Fitting a nanobody to the flagellar export protein FliJ

The surface in question on Phyllobacterium FliJ, a flagellar export protein, consists of helical stretches and the short loops between them. It offers a nanobody a mixture of hydrophobic and charged side chains to cover.

The target sequence: MSIKPGSRQSLRGMIKLQVLAKARHEMELSRLNAQFGAITEENAALFRMQNDRFENGAGIVPADLIMKRLETNKAKQAGLSERMVREKRDLLAVSRTIDILRGRLRQLEQEMERAASAEEIEEYVIHTIVGGTSLP

The starting nanobody: QVQLQESGGGLVQPGGSLRLSCAASGSSVSLLFMGWYRQAPGKQRELVAAINIDGDTIYADSVKGRFTISRDNAKNTVYLQMNSLKPEDTAVYYCTAFSYKTMKYYWGQGTQVTVSS

This is the structural model for those sequences.
């Protein structure tokens, strides 16, 4: 079995890059979710403005402007939702890649441990058996 | 606490123009629904123009095509450009704002516009 030391370092490097990518996706998803939530809070306030107009009669803010803002907010949330779906898919893909790479690294490290142990046993046998009386 | 300060009112001949300004403090105009109302002697206060957070506008039918509401976020100010003024436009013009965060209405003290031949 041929063990290449550079393969271990290469796998660790790839894992590090994927972990950084995962963090970027997590940060972006958190940012998008906060923006979505802020719009939800604004929409609740806009609905209260509509109720206040109805109960109080002639309000300051025309109903048409409230409705236009709600329409704009609906479009903004639809766009944010679409981006969040994509970020979730990307996050899952990166997470799966990390799992695969960590599995390969663990397998490689086990193979390296087995090779090192076999070499120690071989050296012990030679030393124990051969290191006695020499022959010509 | 939102405070509103109107300026730009005055006396003008029919067909003339004026530009009203409403400087806001205590909140960004980008977070407010803002508008102009007017009240002539003996009459009820009526909407003239309004602008929402996104810049969408609405106008009273009596002023469409003659008046323009606009917003300058850098100066935190809302304007009412009044062209082709008529004697019927004579009134005290009030700047108003509504904050959806506090659910409160704010009013300026008003500025007199007089259109007289």
């Amino acid at each position: 079995m041929s063990i290449k030391p550079g393969s271990r370092q290469s796998l660790r490097g790839m894992i590090k890059l994927q972990v950084l990518a995962k963090a970027r996706h997590e940060m972006e998803l958190s940012r998008l979710n906060a923006q979505f939530g802020a719009i939800t809070e604004e929409n609740a306030a806009l609905f209260r403005m509509q109720n206040d107009r109805f109960e109080n009669g002639a309000g300051i803010v025309p109903a048409d402007l409230i409705m236009k803002r709600l329409e704009t907010n609906k479009a903004k949330q639809a766009g944010l939702s679409e981006r969040m779906v994509r970020e979730k898919r990307d996050l899952l893909a990166v997470s799966r890649t990390i799992d695969i790479l960590r599995g390969r690294l663990r397998q490689l490290e086990q193979e390296m441990e087995r090779a090192a142990s076999a070499e120690e046993i071989e050296e012990y046998v030679i030393h124990t058996i051969v290191g006695g009386t020499s022959l010509p | 606490q939102v405070q509103l300060q109107e300026s730009g009112g005055g006396l003008v001949q029919p067909g003339g123009s004026l530009r009203l300004s409403c400087a806001a403090s205590g909140s960004s105009v980008s977070l407010l629904f803002m508008g102009w109302y007017r009240q002539a002697p003996g009459k009820q206060r009526e909407l003239v123009a309004a602008i929402n957070i996104d810049g969408d506008t609405i106008y009273a039918d009596s002023v469409k095509g003659r008046f323009t509401i606009s917003r300058d976020n850098a100066k935190n100010t809302v304007y009412l450009q009044m062209n082709s003024l008529k004697p019927e436009d004579t009134a005290v013009y009030y700047c108003t704002a509504f904050s959806y965060k506090t659910m409160k209405y704010y009013w300026g003290q008003g500025t007199q516009v007089t259109v007289s031949s």

All structures and binding outcomes here are computed predictions, not measurements. Residues are numbered sequentially along each chain, without an antibody numbering scheme. Each design mutates the best binder so far, called the incumbent. The starting nanobody has no reliable placement on FliJ, so its contacts are unknown.

The first design, N52A, trims a CDR2 asparagine to a methyl group. Should this mutation be made, recognition of the target is predicted to deteriorate. The variant cannot be placed reliably either, and the starting sequence remains the incumbent.

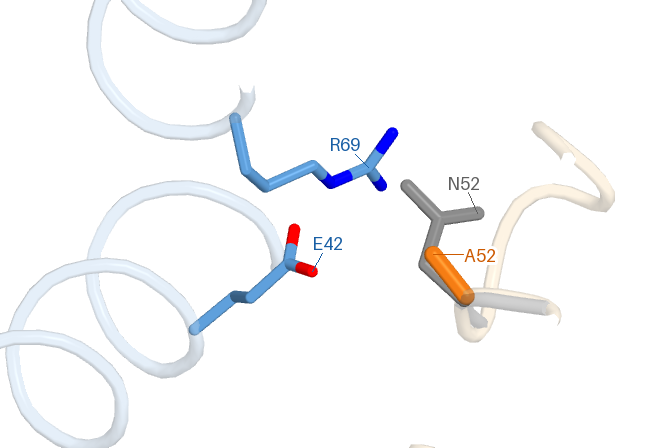
N52A near target Glu42 and Arg69, with the old binder overlaid on the new pose, the old side chain gray, the new one orange and target residues blue. In every panel, a dashed line is a polar contact in that particular model; a bond that most other predictions lack is treated as absent in the text.

M103Y replaces a flexible CDR3 methionine, whose partners are unknown, with tyrosine. The variant shows reduced predicted binding. The ring is bulkier and stiffer, but no trustworthy structure shows whether that matters.

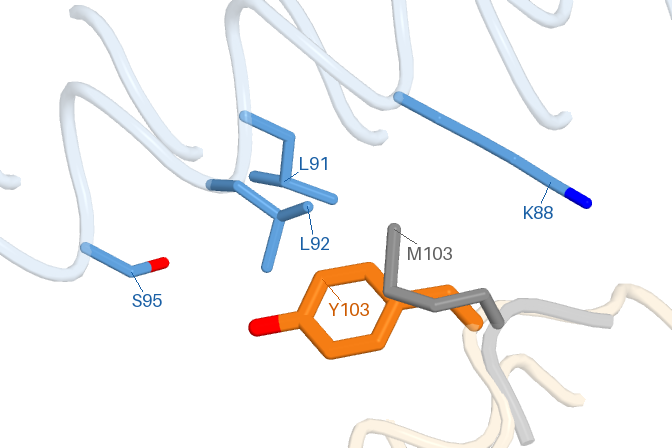
M103Y overlaid near target Lys88, Leu91, Leu92 and Ser95.

D56E+F98D+Y100D lengthens an acid in CDR2 and turns two CDR3 aromatics into aspartates. Introduced into the incumbent, the set produces a loss in modelled binding. Trading rings for charges may remove useful hydrophobic surface, though no single mutation can be blamed.

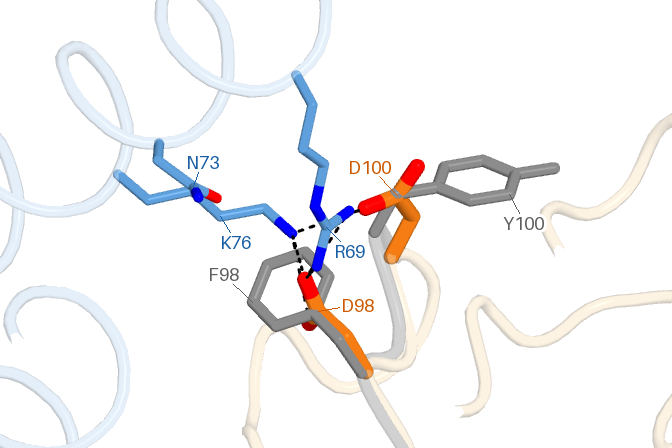
F98D and Y100D overlaid near target Arg69, Asn73 and Lys76.

D54L+I58Y+Y100H removes a charge and adds a ring in CDR2, and puts histidine in CDR3. Together these make the nanobody bind worse in the prediction. Its position stays uncertain, and the effects cannot be separated.

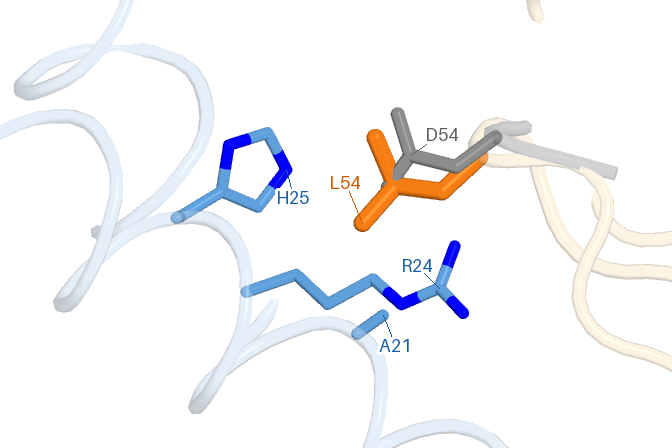
D54L overlaid near target Ala21, Arg24 and His25.

F98L exchanges a flat CDR3 ring for a smaller, branched hydrophobe. In silico, it should lower affinity for the target. Hydrophobicity alone may not be enough here, though there are no dependable contacts to confirm that.

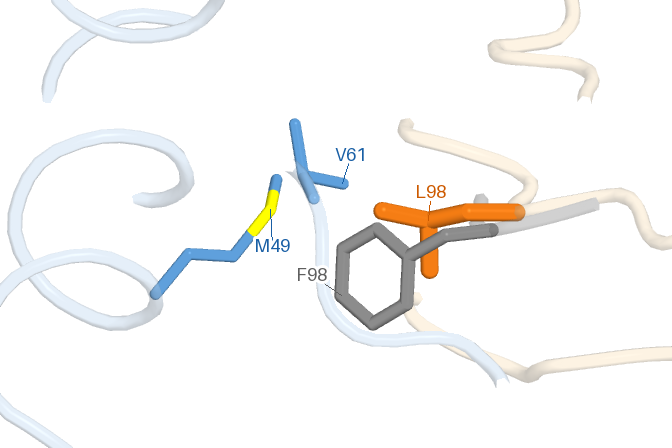
F98L beside target Met49 and Val61.

M103F puts a ring without a hydroxyl in place of the CDR3 methionine. With this change, recognition is expected to deteriorate. Since tyrosine also loses, the position may prefer a flexible chain to an aromatic one.

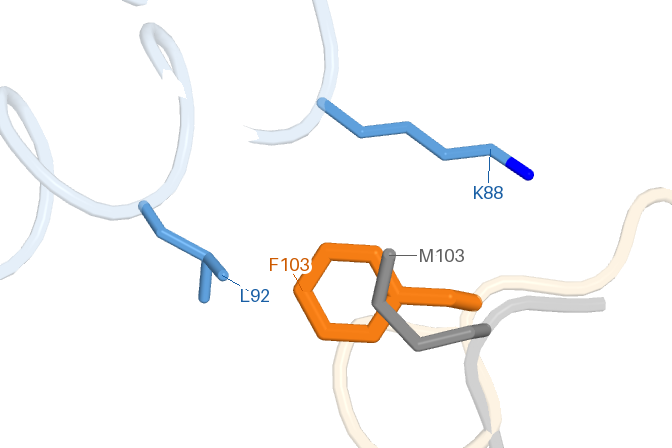
M103F overlaid near target Lys88 and Leu92.

I58L moves the branch point of a CDR2 side chain while keeping its size. The variant shows weaker computed binding. With neither version settled on the target, the loss goes unexplained.

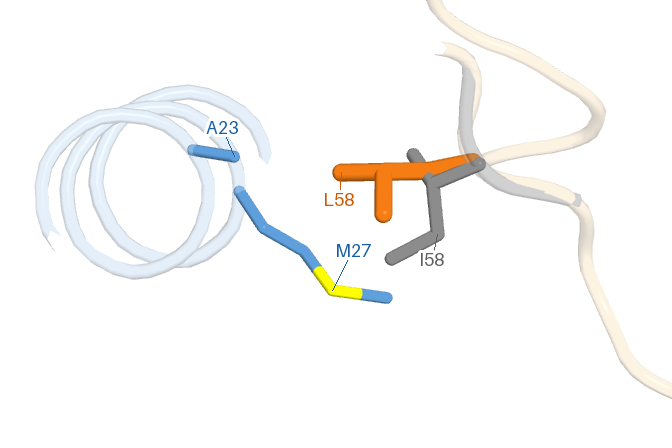
I58L overlaid near target Ala23 and Met27.

N52E+I53L+T57S adds a negative charge to CDR2 alongside two conservative swaps. In the incumbent, the combination produces a predicted loss in binding. No credible arrangement of the complex emerges to say why.

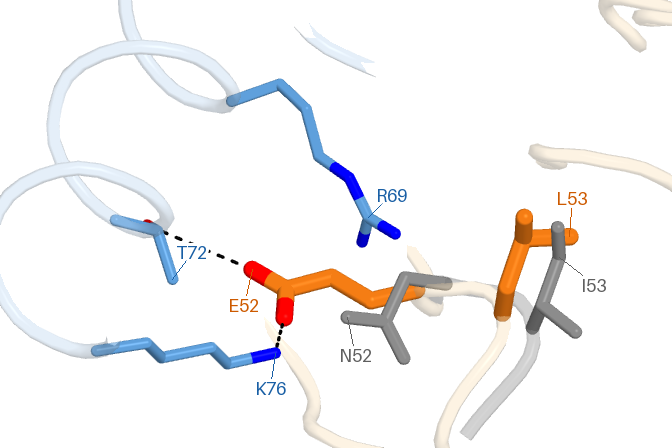
N52E and I53L overlaid near target Arg69, Thr72 and Lys76.

D54L now comes alone, replacing the CDR2 aspartate with a hydrophobe of similar shape. It is predicted to make the nanobody bind worse. The carboxylate may be useful, although no partner can be assigned to it in the starting design.

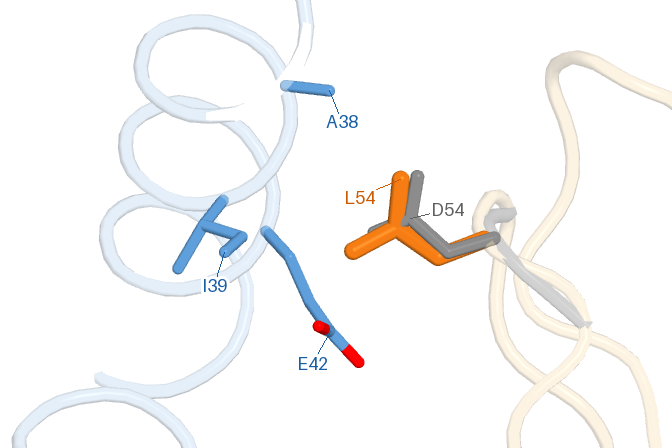
D54L overlaid near target Ala38, Ile39 and Glu42.

I51F+D56W+T57V makes CDR2 bulkier and more hydrophobic. By computation, the set should lower affinity. The added nonpolar surface does not give the nanobody a definite site.

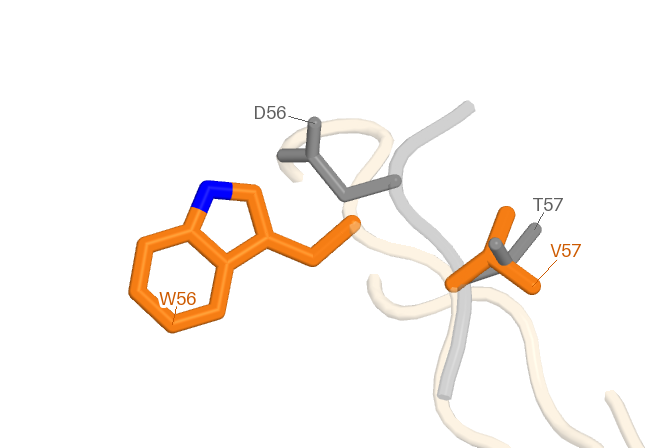
D56W and T57V in overlay, with no target residue close enough to draw.

A50I+I58L+T96D enlarges a small CDR2 residue, repeats the leucine swap and adds an acid at the base of CDR3. Should all three be made, modelled recognition deteriorates. The placement remains doubtful, and so does the cause.

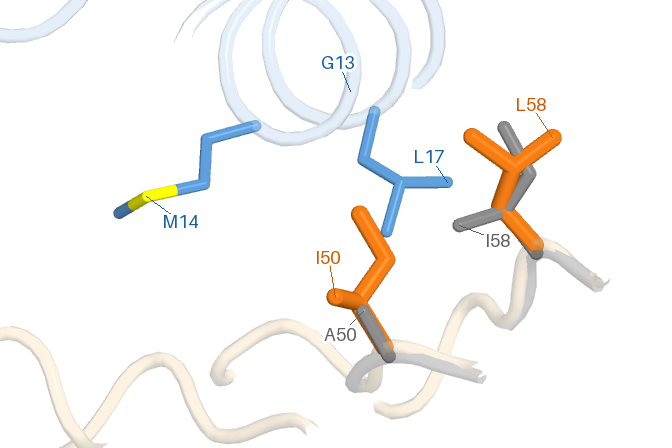
I58L and A50I overlaid near target Gly13, Met14 and Leu17.

D54P removes the CDR2 carboxylate and constrains the backbone. The variant shows reduced binding in the model. Proline and leucine both lack the charge, a plausible common cause that no reliable contacts can confirm. The starting sequence is still the incumbent.

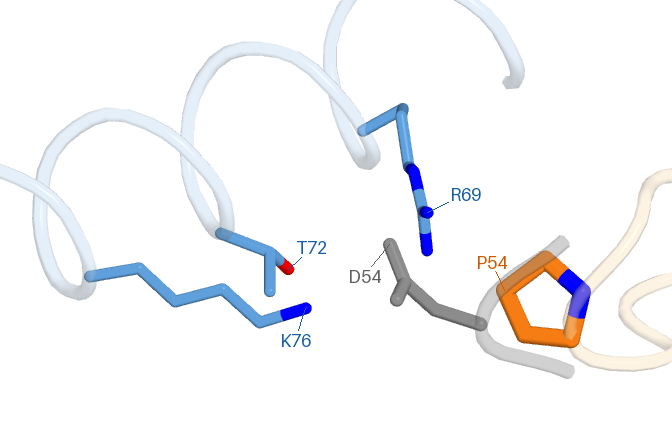
D54P beside target Arg69, Thr72 and Lys76.

L32F+Y100L+Y105D adds a ring in CDR1 and replaces two CDR3 tyrosines, all at positions without known partners. Introduced into the incumbent, the set produces a gain in predicted binding, and all three mutations are carried forward.

The nanobody now has a definite placement. Its Leu100 nestles against target Glu42, Ala45, Leu46 and Met49, along one face of a helix. Its Asp105 lies against target Ile60, while its Phe32 makes no consistent contact with FliJ. Leucine seems well suited to that largely nonpolar helical face, but the mutations arrive together and none can take the credit alone.

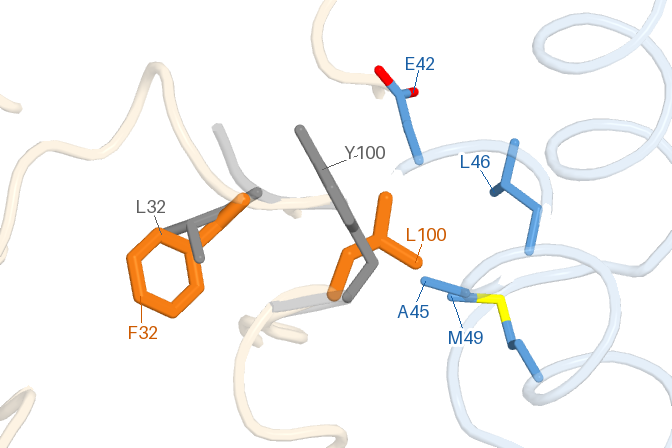
Y100L and L32F with target Glu42, Ala45, Leu46 and Met49.

D54E adds a methylene to binder Asp54, which in the new incumbent forms salt bridges with target Arg69 and Lys76. The mutation is predicted to make the nanobody bind far worse, and it is dropped. The complex loses its reliable placement, so no new contacts can be read. Because the charge is unchanged, the likely problem is geometry: the shorter aspartate may hold its carboxylate at a suitable distance, or support the shape of the loop. The earlier losses with leucine and proline also fit a specific need for aspartate.

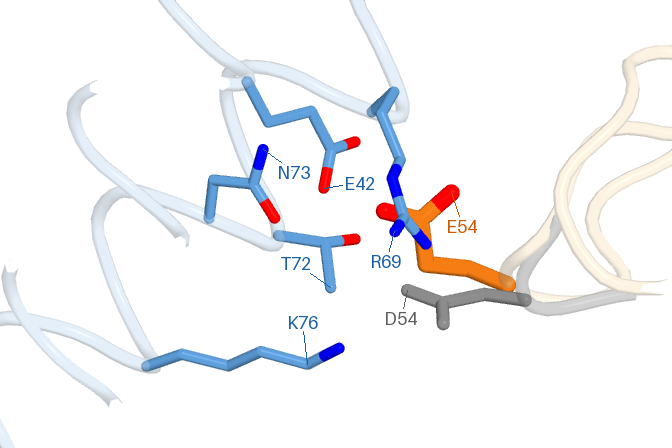
D54E laid onto the earlier pose, with target Glu42, Arg69, Thr72, Asn73 and Lys76.

I53P changes the neighbouring binder residue, an isoleucine resting against target Arg69. In silico, it should raise affinity, and this design becomes the incumbent. Pro53 keeps the contact with that arginine, and binder Asp54 now also presses against target Thr72. Proline restricts the backbone, so it may hold CDR2 in a shape that presents the aspartate well.

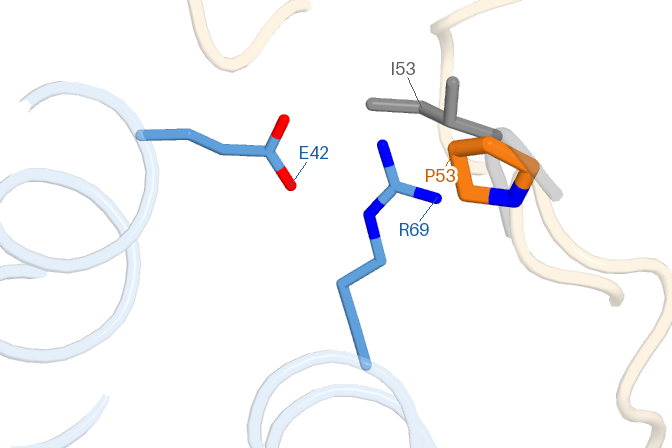
I53P beside target Glu42 and Arg69.

I58K puts a positive charge where binder Ile58 touches target Pro62 and Leu65. Should it be made, recognition is predicted to improve, and the lysine joins the incumbent.

Lys58 preserves those contacts and also reaches target Asp64, forming a salt bridge. Its hydrocarbon stem can probably stand in for isoleucine while its amine pairs with the acid, something the leucine and tyrosine tried earlier cannot offer. The interface adjusts elsewhere too. Binder Phe33 picks up target Ile66, binder Phe98 meets target Gly57, and binder Asn52 trades its packing against target Leu65 for a hydrogen bond to that residue's backbone.

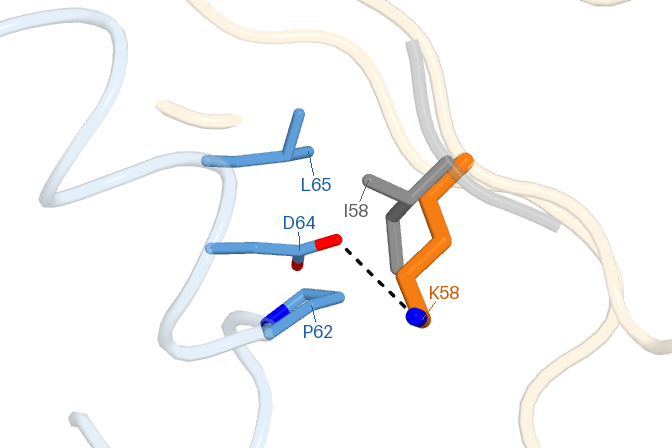
I58K beside target Pro62, Asp64 and Leu65.

T57R places a long, basic side chain at binder Thr57, which only grazes target Leu65 and Lys68. The variant shows essentially unchanged predicted binding, so the incumbent keeps its threonine. The arginine merely brushes target Leu65, suggesting that this position is too peripheral to contribute much.

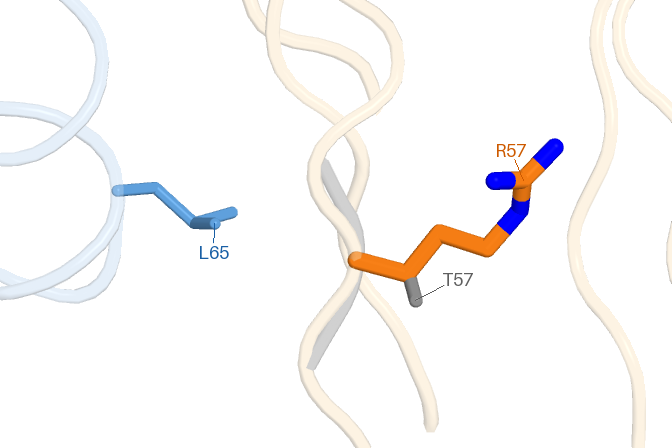
T57R beside target Leu65.

F33N substitutes a small amide for the CDR1 ring that sits among target Leu46, Met49, Val61, Leu65, Ile66 and Arg69. Introduced into the incumbent, it produces a large loss in computed binding and is discarded. The nanobody can no longer be positioned with confidence. Asparagine is probably too small and polar to fill this hydrophobic patch, where phenylalanine links residues from separate helical stretches.

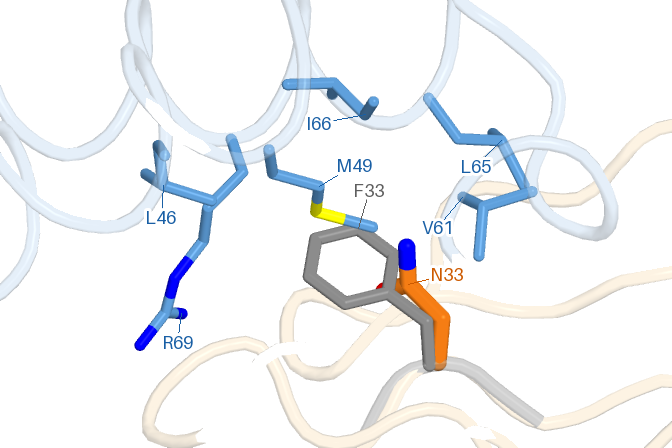
F33N laid onto the earlier pose, with target Leu46, Met49, Val61, Leu65, Ile66 and Arg69.

The best design overall carries L32F+I53P+I58K+Y100L+Y105D. It is predicted to bind far better than the start, although confidence in its modelled interface is only moderate.

Its sequence: QVQLQESGGGLVQPGGSLRLSCAASGSSVSLFFMGWYRQAPGKQRELVAAINPDGDTKYADSVKGRFTISRDNAKNTVYLQMNSLKPEDTAVYYCTAFSLKTMKDYWGQGTQVTVSS

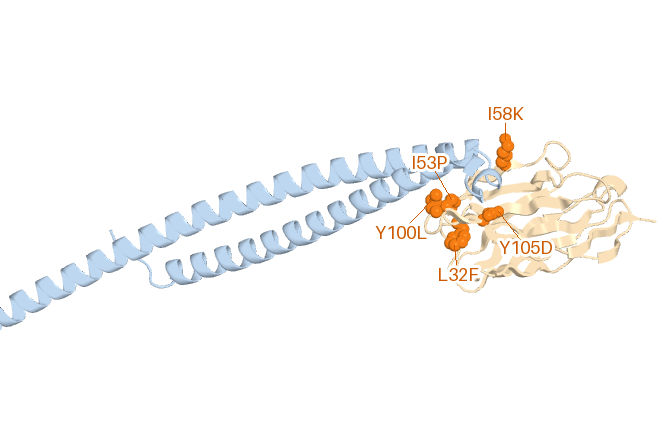
The final complex, with FliJ pale blue, the nanobody pale orange and the side chains that differ from the start as orange spheres.

For this surface of FliJ, the predictions favor a binder with a hydrophobic centre. Binder Phe33 covers the patch around target Leu46, Met49, Val61 and Ile66, and binder Phe98 spans target Met49 and the stretch from Gly57 to Val61. Leucine at binder position 100 and methionine at 103 lie along the helix bearing target Met49. The framework takes part as well: binder Tyr37 and Trp107 meet target Ile60, with the tyrosine hydrogen bonding to its backbone, and binder Leu47 rests on target Pro62.

Around that centre, the predictions favor charges with a partner in reach: aspartate at binder position 54 for target Arg69 and Lys76, with proline beside it at 53, and lysine at binder position 58 for target Asp64. They argue against a small polar residue at binder position 33 and against replacing the binder's Asp54, even with glutamate. More tentatively, since the evidence comes from the poorly placed starting design, they discourage shrinking binder Phe98 or putting a ring at 103. A charge that finds no partner, as at binder position 57, brings no predicted benefit.